Variants of a nanobody against a Vibrio acyl-CoA synthetase

The target is an acyl-CoA synthetase from Vibrio, possibly a single domain of it.

Target sequence: MKKVITLAAALLLSTSALAATQYKDVSTNQTARYLTDAVSTQAEAEALATTFVSELEEKSNFELSQQLPTPHLRMDKRSMEVTDTELSVVTEEADDGSVNYRAVVDVDYSYKYRSSKG

Starting nanobody, numbered sequentially along the chain: QWQLVESGGGLVQAGGSLRLSCTASGFTFSNYIMGWYRQTAGNEREWVAFISRGGKAFYADSVKGRFTISRDNAKNTVYLQMNSLKPEDTAVYYCAAHSWGIEGTYLSQFYWGQGTPVTVSS

The predicted pose of the binder on its target:
Amino acid sequence: MKKVITLAAALLLSTSALAATQYKDVSTNQTARYLTDAVSTQAEAEALATTFVSELEEKSNFELSQQLPTPHLRMDKRSMEVTDTELSVVTEEADDGSVNYRAVVDVDYSYKYRSSKG
Amino acid sequence: QWQLVESGGGLVQAGGSLRLSCTASGFTFSNYIMGWYRQTAGNEREWVAFISRGGKAFYADSVKGRFTISRDNAKNTVYLQMNSLKPEDTAVYYCAAHSWGIEGTYLSQFYWGQGTPVTVSS
């Protein structure tokens, strides 16, 4: 009967609609902490940090998505955005009692991903 | 195995120029920030210049305006053009490569060359 065929077609459409509606766009905010090895002066560490931030400013969304950690599946590379950078220098005492420095750059970034059942 | 090999050092009179070169192998050169350091007798090693992967240069105040760092990623080579040299520039010059680690993911890498001596006579 034509009505039975219509119900089977409706079930197929609802199955397709469920698959299509199982994903939604979700924005996420992330932080990554970048460090150098220890260096001997604060000025050196600061220059390294500045150099690194300059490199981030040169990168496209695609390049950023390859370098920054993106732990979510189905991440939208075009949505990648660096939202903040914070430069700092951490001091540490070496085994011989001298003071060493590490350049630290904290990168805040955001992206969207498609979440199943958000 | 990684390598950084400096060349171009020597004896030059004050006011003269030298061009240092550093050739890299054993790592992906284009992924590293490159730099030059120098060390005078009895002193700690000091930073001279850094160059980003994209070619943006940064200098210590003592050399700004006189020294120029550049890189050729196709040749795996970084250069230091030293102009208007002074006796105070006398040092062993070291090439360095810096990569960055991410906390909790992977460690940073820092490579040094063997150094090339530069003597600037008055």

Nothing here is measured in a laboratory: all structures and outcomes are computed predictions.

The first candidate carries Ser52Lys in the binder's CDR2, where the serine rests against Glu55 on a target helix. Predicted binding is reduced. The model cannot place this candidate on the target with confidence, so there are no new contacts to interpret, although a long lysine may simply be hard to fit where serine sits. The starting design remains the parent, the design on which the next change is made.

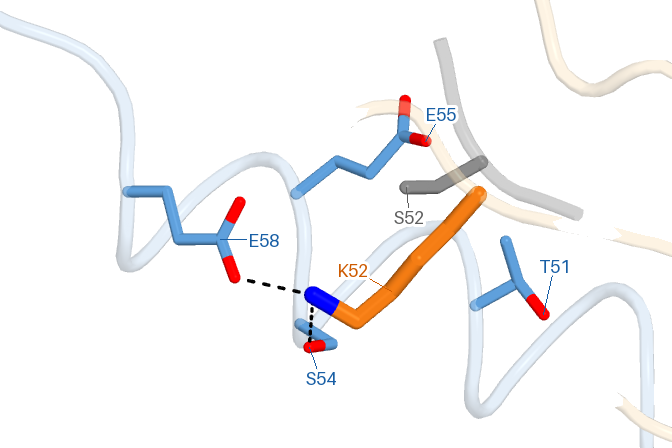
Ser52Lys near target Thr51, Ser54, Glu55 and Glu58, with the old side chain in gray, the new one in orange and target residues in blue. Dashes in these pictures mark polar contacts in a single prediction; the description keeps to bonds found in a majority of the models.

Trp100Phe alters a CDR3 residue that lies against target Tyr34, Leu35, Thr36, Leu48, Ala49, Phe52, Ala103 and Val105, a largely hydrophobic patch where helix and strands meet. Predicted affinity is higher. Phenylalanine gives up Ala49 and Val105 but keeps the other contacts. The smaller ring probably fits the patch more comfortably, which shows that touching more residues need not mean a better fit. This candidate becomes the parent.

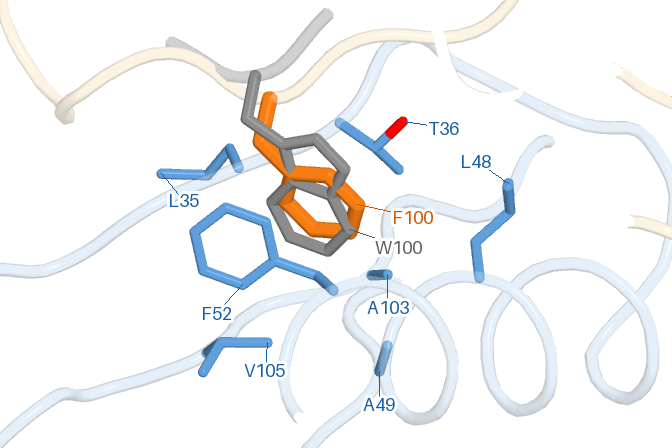
Trp100Phe among target Leu35, Thr36, Leu48, Ala49, Phe52, Ala103 and Val105.

Ser108His replaces a CDR3 serine that, in this parent, only grazes target Asp37. Predicted binding is essentially unchanged. The histidine finds no lasting partner, and trading a marginal contact for none appears to cost little. The parent keeps its serine.

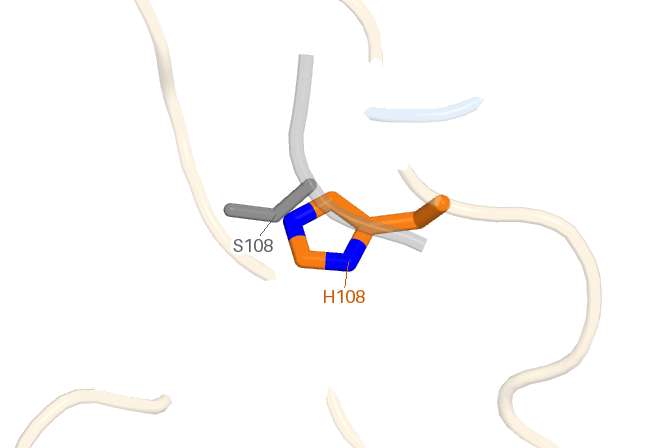
Ser108His, with no target residue near enough to be drawn.

Next door, Leu107Lys puts a charge on a CDR3 position that has no stable contact with the target. The predicted effect is neutral. Lysine makes no stable contact either, which probably explains why such different side chains serve about equally well. The change is not carried forward.

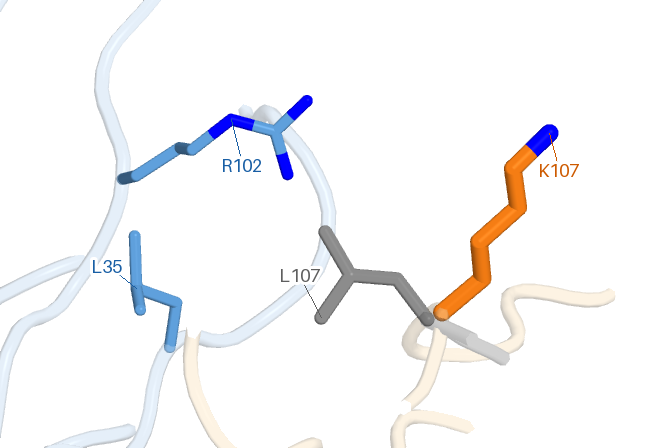
Leu107Lys, shown with target Leu35 and Arg102.

Glu103Tyr changes a CDR3 residue that forms a backbone-to-backbone hydrogen bond with Arg33, on a target strand, and lies against both Arg33 and Leu35. Predicted binding is weaker. Tyrosine keeps all of these contacts, so they do not explain the result. One possibility is that a negative charge suits the neighborhood of the arginine better than a bulky neutral ring does. Glu103 stays.

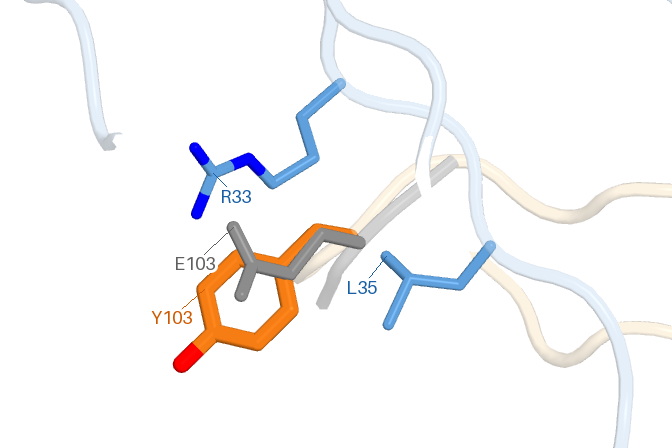
Glu103Tyr beside target Arg33 and Leu35.

Phe100Asn puts a small polar amide in place of the ring that touches target Tyr34, Leu35, Thr36, Leu48, Phe52 and Ala103. Predicted affinity is much lower. Asparagine reaches only Thr36 and Phe52 of that patch. Elsewhere, binder Lys56 gains a hydrogen bond to target Ser54, and binder Arg53 is no longer close to the like charge of target Lys59. Neither shift seems to make up for the lost hydrophobic packing, and the parent keeps Phe100.

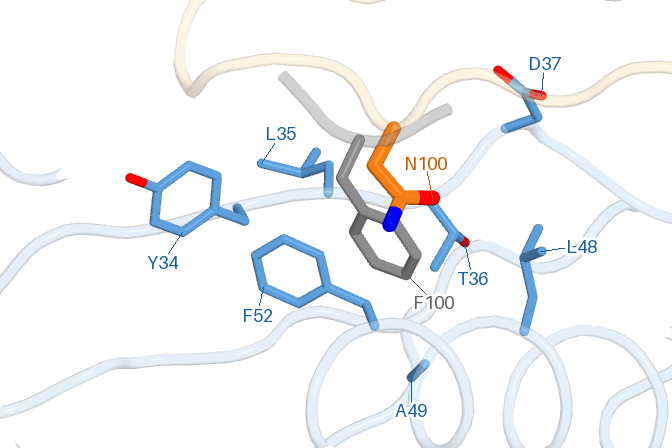
Phe100Asn with target Tyr34, Leu35, Thr36, Asp37, Leu48, Ala49 and Phe52.

Phe100Ile replaces the same ring, on the same patch, with a branched aliphatic side chain. By the model, this candidate is about as likely to bind as the parent. Isoleucine retains target Tyr34, Thr36, Leu48 and Phe52. Binder Ser99 gains a backbone-to-backbone hydrogen bond with target Asp37, while binder Phe50 loses contact with target Glu44. Hydrophobic character thus seems to matter more here than aromaticity. With no clear gain, phenylalanine stays.

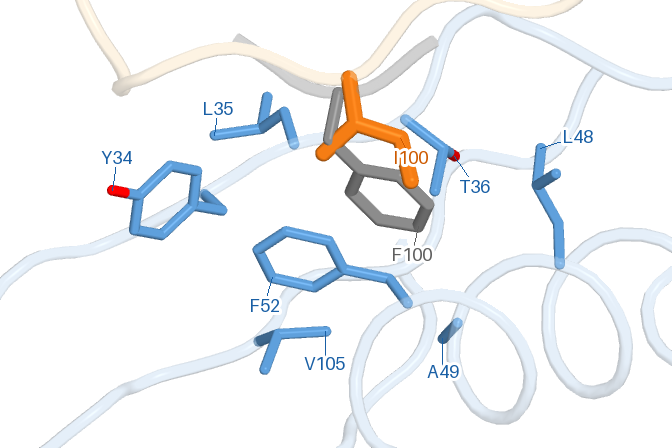
Phe100Ile with target Tyr34, Leu35, Thr36, Leu48, Ala49, Phe52 and Val105.

Glu103Pro returns to the glutamate that pairs its backbone with target Arg33 and also touches Leu35. The predicted effect is strongly negative. Proline keeps only the Leu35 contact, and binder Ile102 loses target Pro69, although binder Lys56 gains a salt bridge with target Glu58. Proline lacks a backbone amide hydrogen and restricts the shape of the chain, so it probably disrupts the pairing of CDR3 with the target strand. The change is dropped.

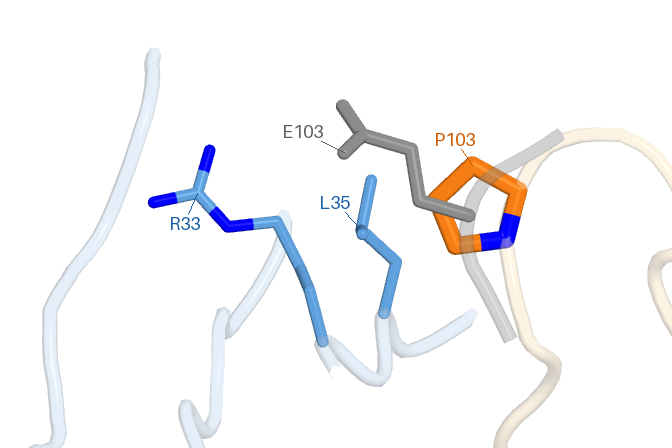
Glu103Pro beside target Arg33 and Leu35.

Ser52Gln lengthens the CDR2 side chain that rests on target Glu55, without adding a charge. The model makes this candidate less likely to bind. Glutamine touches target Thr51 and Glu55 and forms hydrogen bonds to the Thr51 backbone and to target Ser54. Meanwhile, binder Lys56 trades packing against that serine for a hydrogen bond, and binder Phe50 loses target Glu44. The added bulk may push the surrounding interface out of its preferred fit. Ser52 is retained.

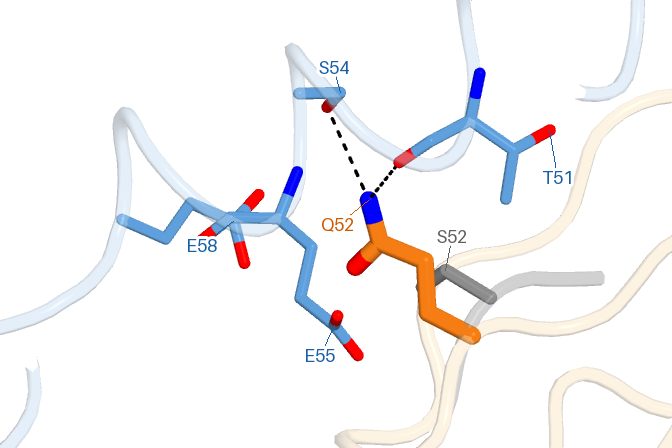
Ser52Gln near target Thr51, Ser54, Glu55 and Glu58.

Gly54Arg adds a long, positive side chain to a CDR2 position that just brushes target Glu58. Predicted binding is reduced. The arginine forms a salt bridge with target Glu63, but an exposed charge pair often yields little, because both partners are already well served by water. Its size may also disturb the loop. The parent stands.

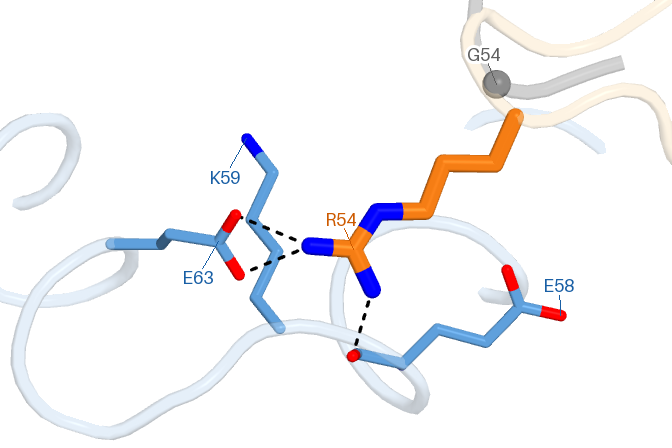
Gly54Arg with target Glu58, Lys59 and Glu63.

Gly54Ser places a small hydroxyl side chain at the same position, at the edge of target Glu58. Predicted affinity is about the same. Serine forms a hydrogen bond to Glu58, with no evident benefit. Taken with the arginine result, this suggests that the position tolerates a small residue more readily than a large charged one. Glycine is kept.

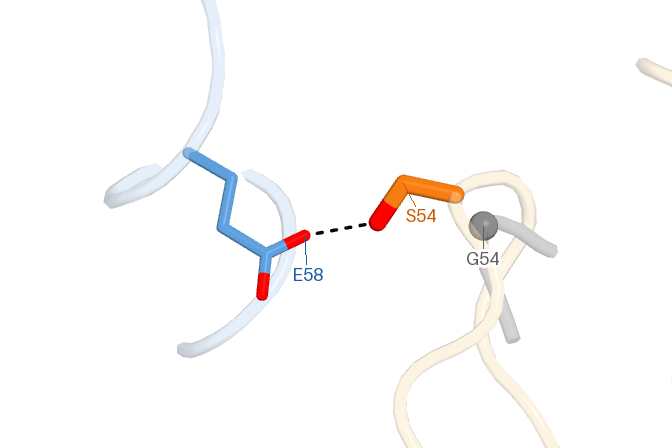
Gly54Ser beside target Glu58.

Ser52Arg brings a large basic group to the position where serine meets target Glu55. Predicted binding is weaker. Arginine spreads across target Thr51, Ser54, Glu55 and Glu58, forming a salt bridge with Glu58, but binder Phe50 loses target Glu44 and binder Lys56 loses target Ser54. Lysine, glutamine and arginine all fall short of serine here, so size is a likelier cause than charge. The serine stays.

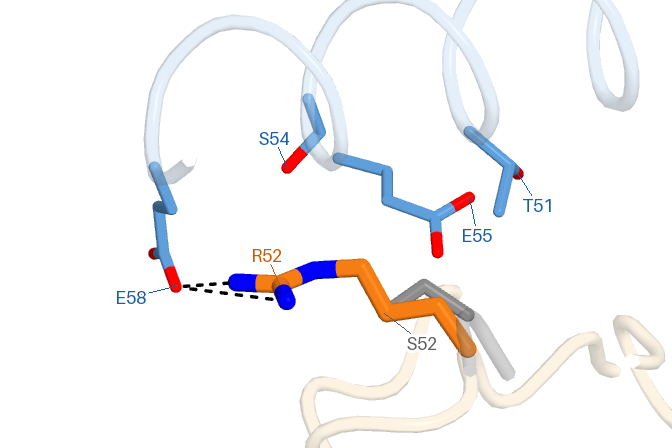
Ser52Arg near target Thr51, Ser54, Glu55 and Glu58.

Phe100Gln sets an amide, one carbon longer than asparagine, where the ring touches target Tyr34, Leu48, Phe52 and their neighbors. Predicted binding is greatly reduced, and the model finds no reliable arrangement of the complex. No contacts can be read, but the pattern is informative: both amides fare badly, whereas the similarly sized isoleucine holds up. The patch appears to need a nonpolar partner, and Phe100 remains.

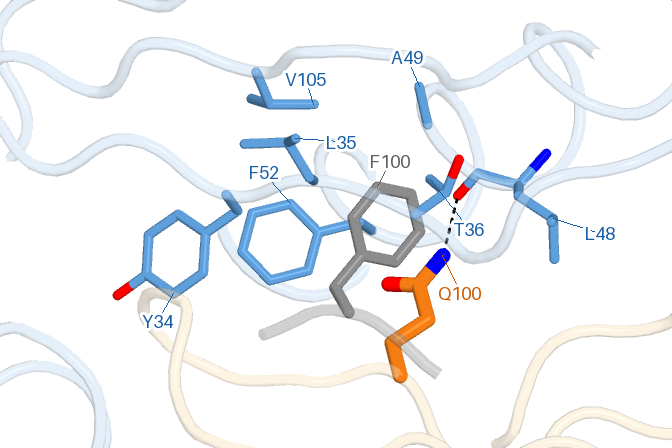
Phe100Gln with target Tyr34, Leu35, Thr36, Leu48, Ala49, Phe52 and Val105.

Phe110Arg changes a CDR3 ring that leans on Asp37 in a target loop. The predicted effect is positive. Arginine forms a hydrogen bond to the backbone of target Ala38 in place of that contact. A positively charged hydrogen bond donor probably suits this acidic loop better than a hydrophobic ring does, although no salt bridge is seen. The candidate, carrying both Phe100 and Arg110, becomes the parent.

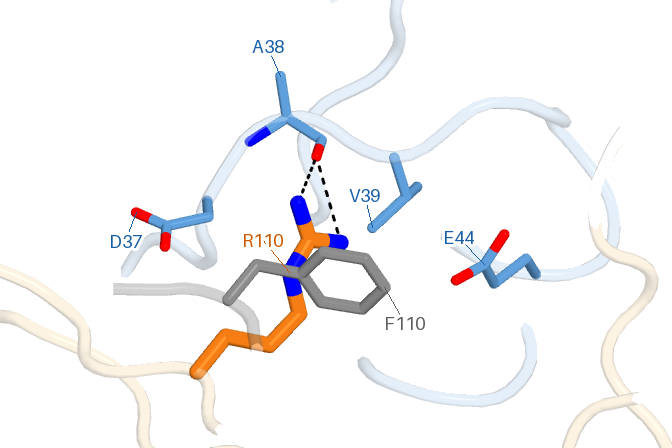
Phe110Arg with target Asp37, Ala38, Val39 and Glu44.

Arg53Ser shortens a CDR2 residue with mixed surroundings. The arginine lies against target Glu55, bonds to it through its own backbone and forms a salt bridge with target Glu63, while sitting close to the positive charge of target Lys59. Predicted binding is improved. Serine keeps the backbone hydrogen bond and adds one from its side chain to Glu55, and binder Arg110 now also touches target Asp37. The short hydrogen bond and the relief of charge repulsion probably outweigh the lost salt bridge. This candidate is the new parent.

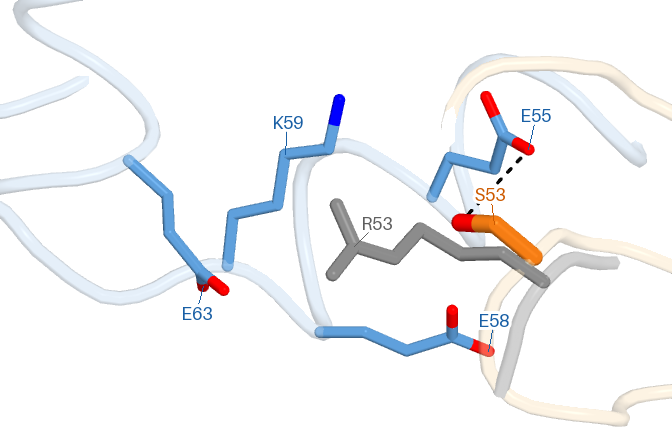
Arg53Ser with target Glu55, Glu58, Lys59 and Glu63.

Phe58Asn replaces a CDR2 ring that lies along Thr50, Thr51 and Ser54 of the target helix. Predicted binding is about unchanged. Asparagine forms a hydrogen bond to Thr51, and binder Ile33 loses contact with target Glu55. On this polar stretch of helix, a hydrogen bond can apparently stand in for the ring's packing. The parent keeps Phe58.

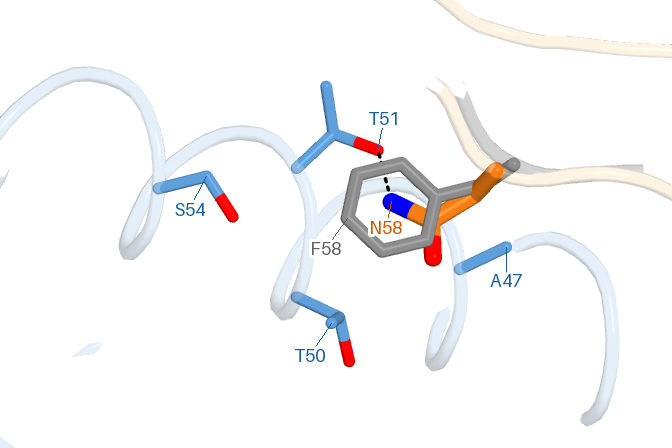
Phe58Asn with target Ala47, Thr50, Thr51 and Ser54.

The best design of the series is Arg53Ser/Trp100Phe/Phe110Arg. Its predicted binding is much stronger than that of the starting nanobody, and its interface is modelled with confidence.

Final sequence: QWQLVESGGGLVQAGGSLRLSCTASGFTFSNYIMGWYRQTAGNEREWVAFISSGGKAFYADSVKGRFTISRDNAKNTVYLQMNSLKPEDTAVYYCAAHSFGIEGTYLSQRYWGQGTPVTVSS

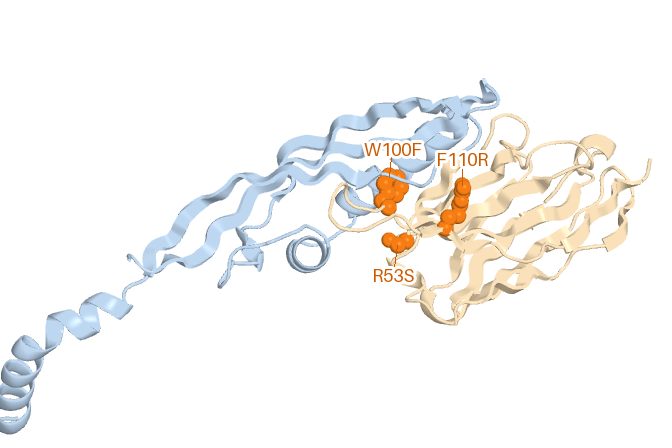
The whole final complex, with the target in pale blue, the binder in pale orange and the side chains of Ser53, Phe100 and Arg110 as orange spheres.

The predictions favor a binder that covers the target's hydrophobic patch, around Tyr34, Leu48 and Phe52, with a nonpolar side chain at position 100. Phenylalanine and isoleucine serve about equally, tryptophan less well and polar amides very poorly. Beside this anchor, binder Gly101 and Glu103 pair their backbones with target Leu35 and Arg33. Glutamate is preferred to tyrosine at 103, and proline is to be avoided. At binder position 110, arginine is favored over phenylalanine for meeting the target loop at Asp37 and Ala38.

Along the target helix near Glu55 and Glu58, the predictions favor small CDR2 residues: serine at 52 and 53, and glycine or serine at 54. Long side chains are best avoided there, even when they offer a salt bridge. Binder position 58 accepts phenylalanine or asparagine, and the changes tried at 107 and 108 make little difference. Binder Ile33, Tyr37, Trp47, Phe50, His98 and Ile102 complete the modelled interface, but their preferences remain untested.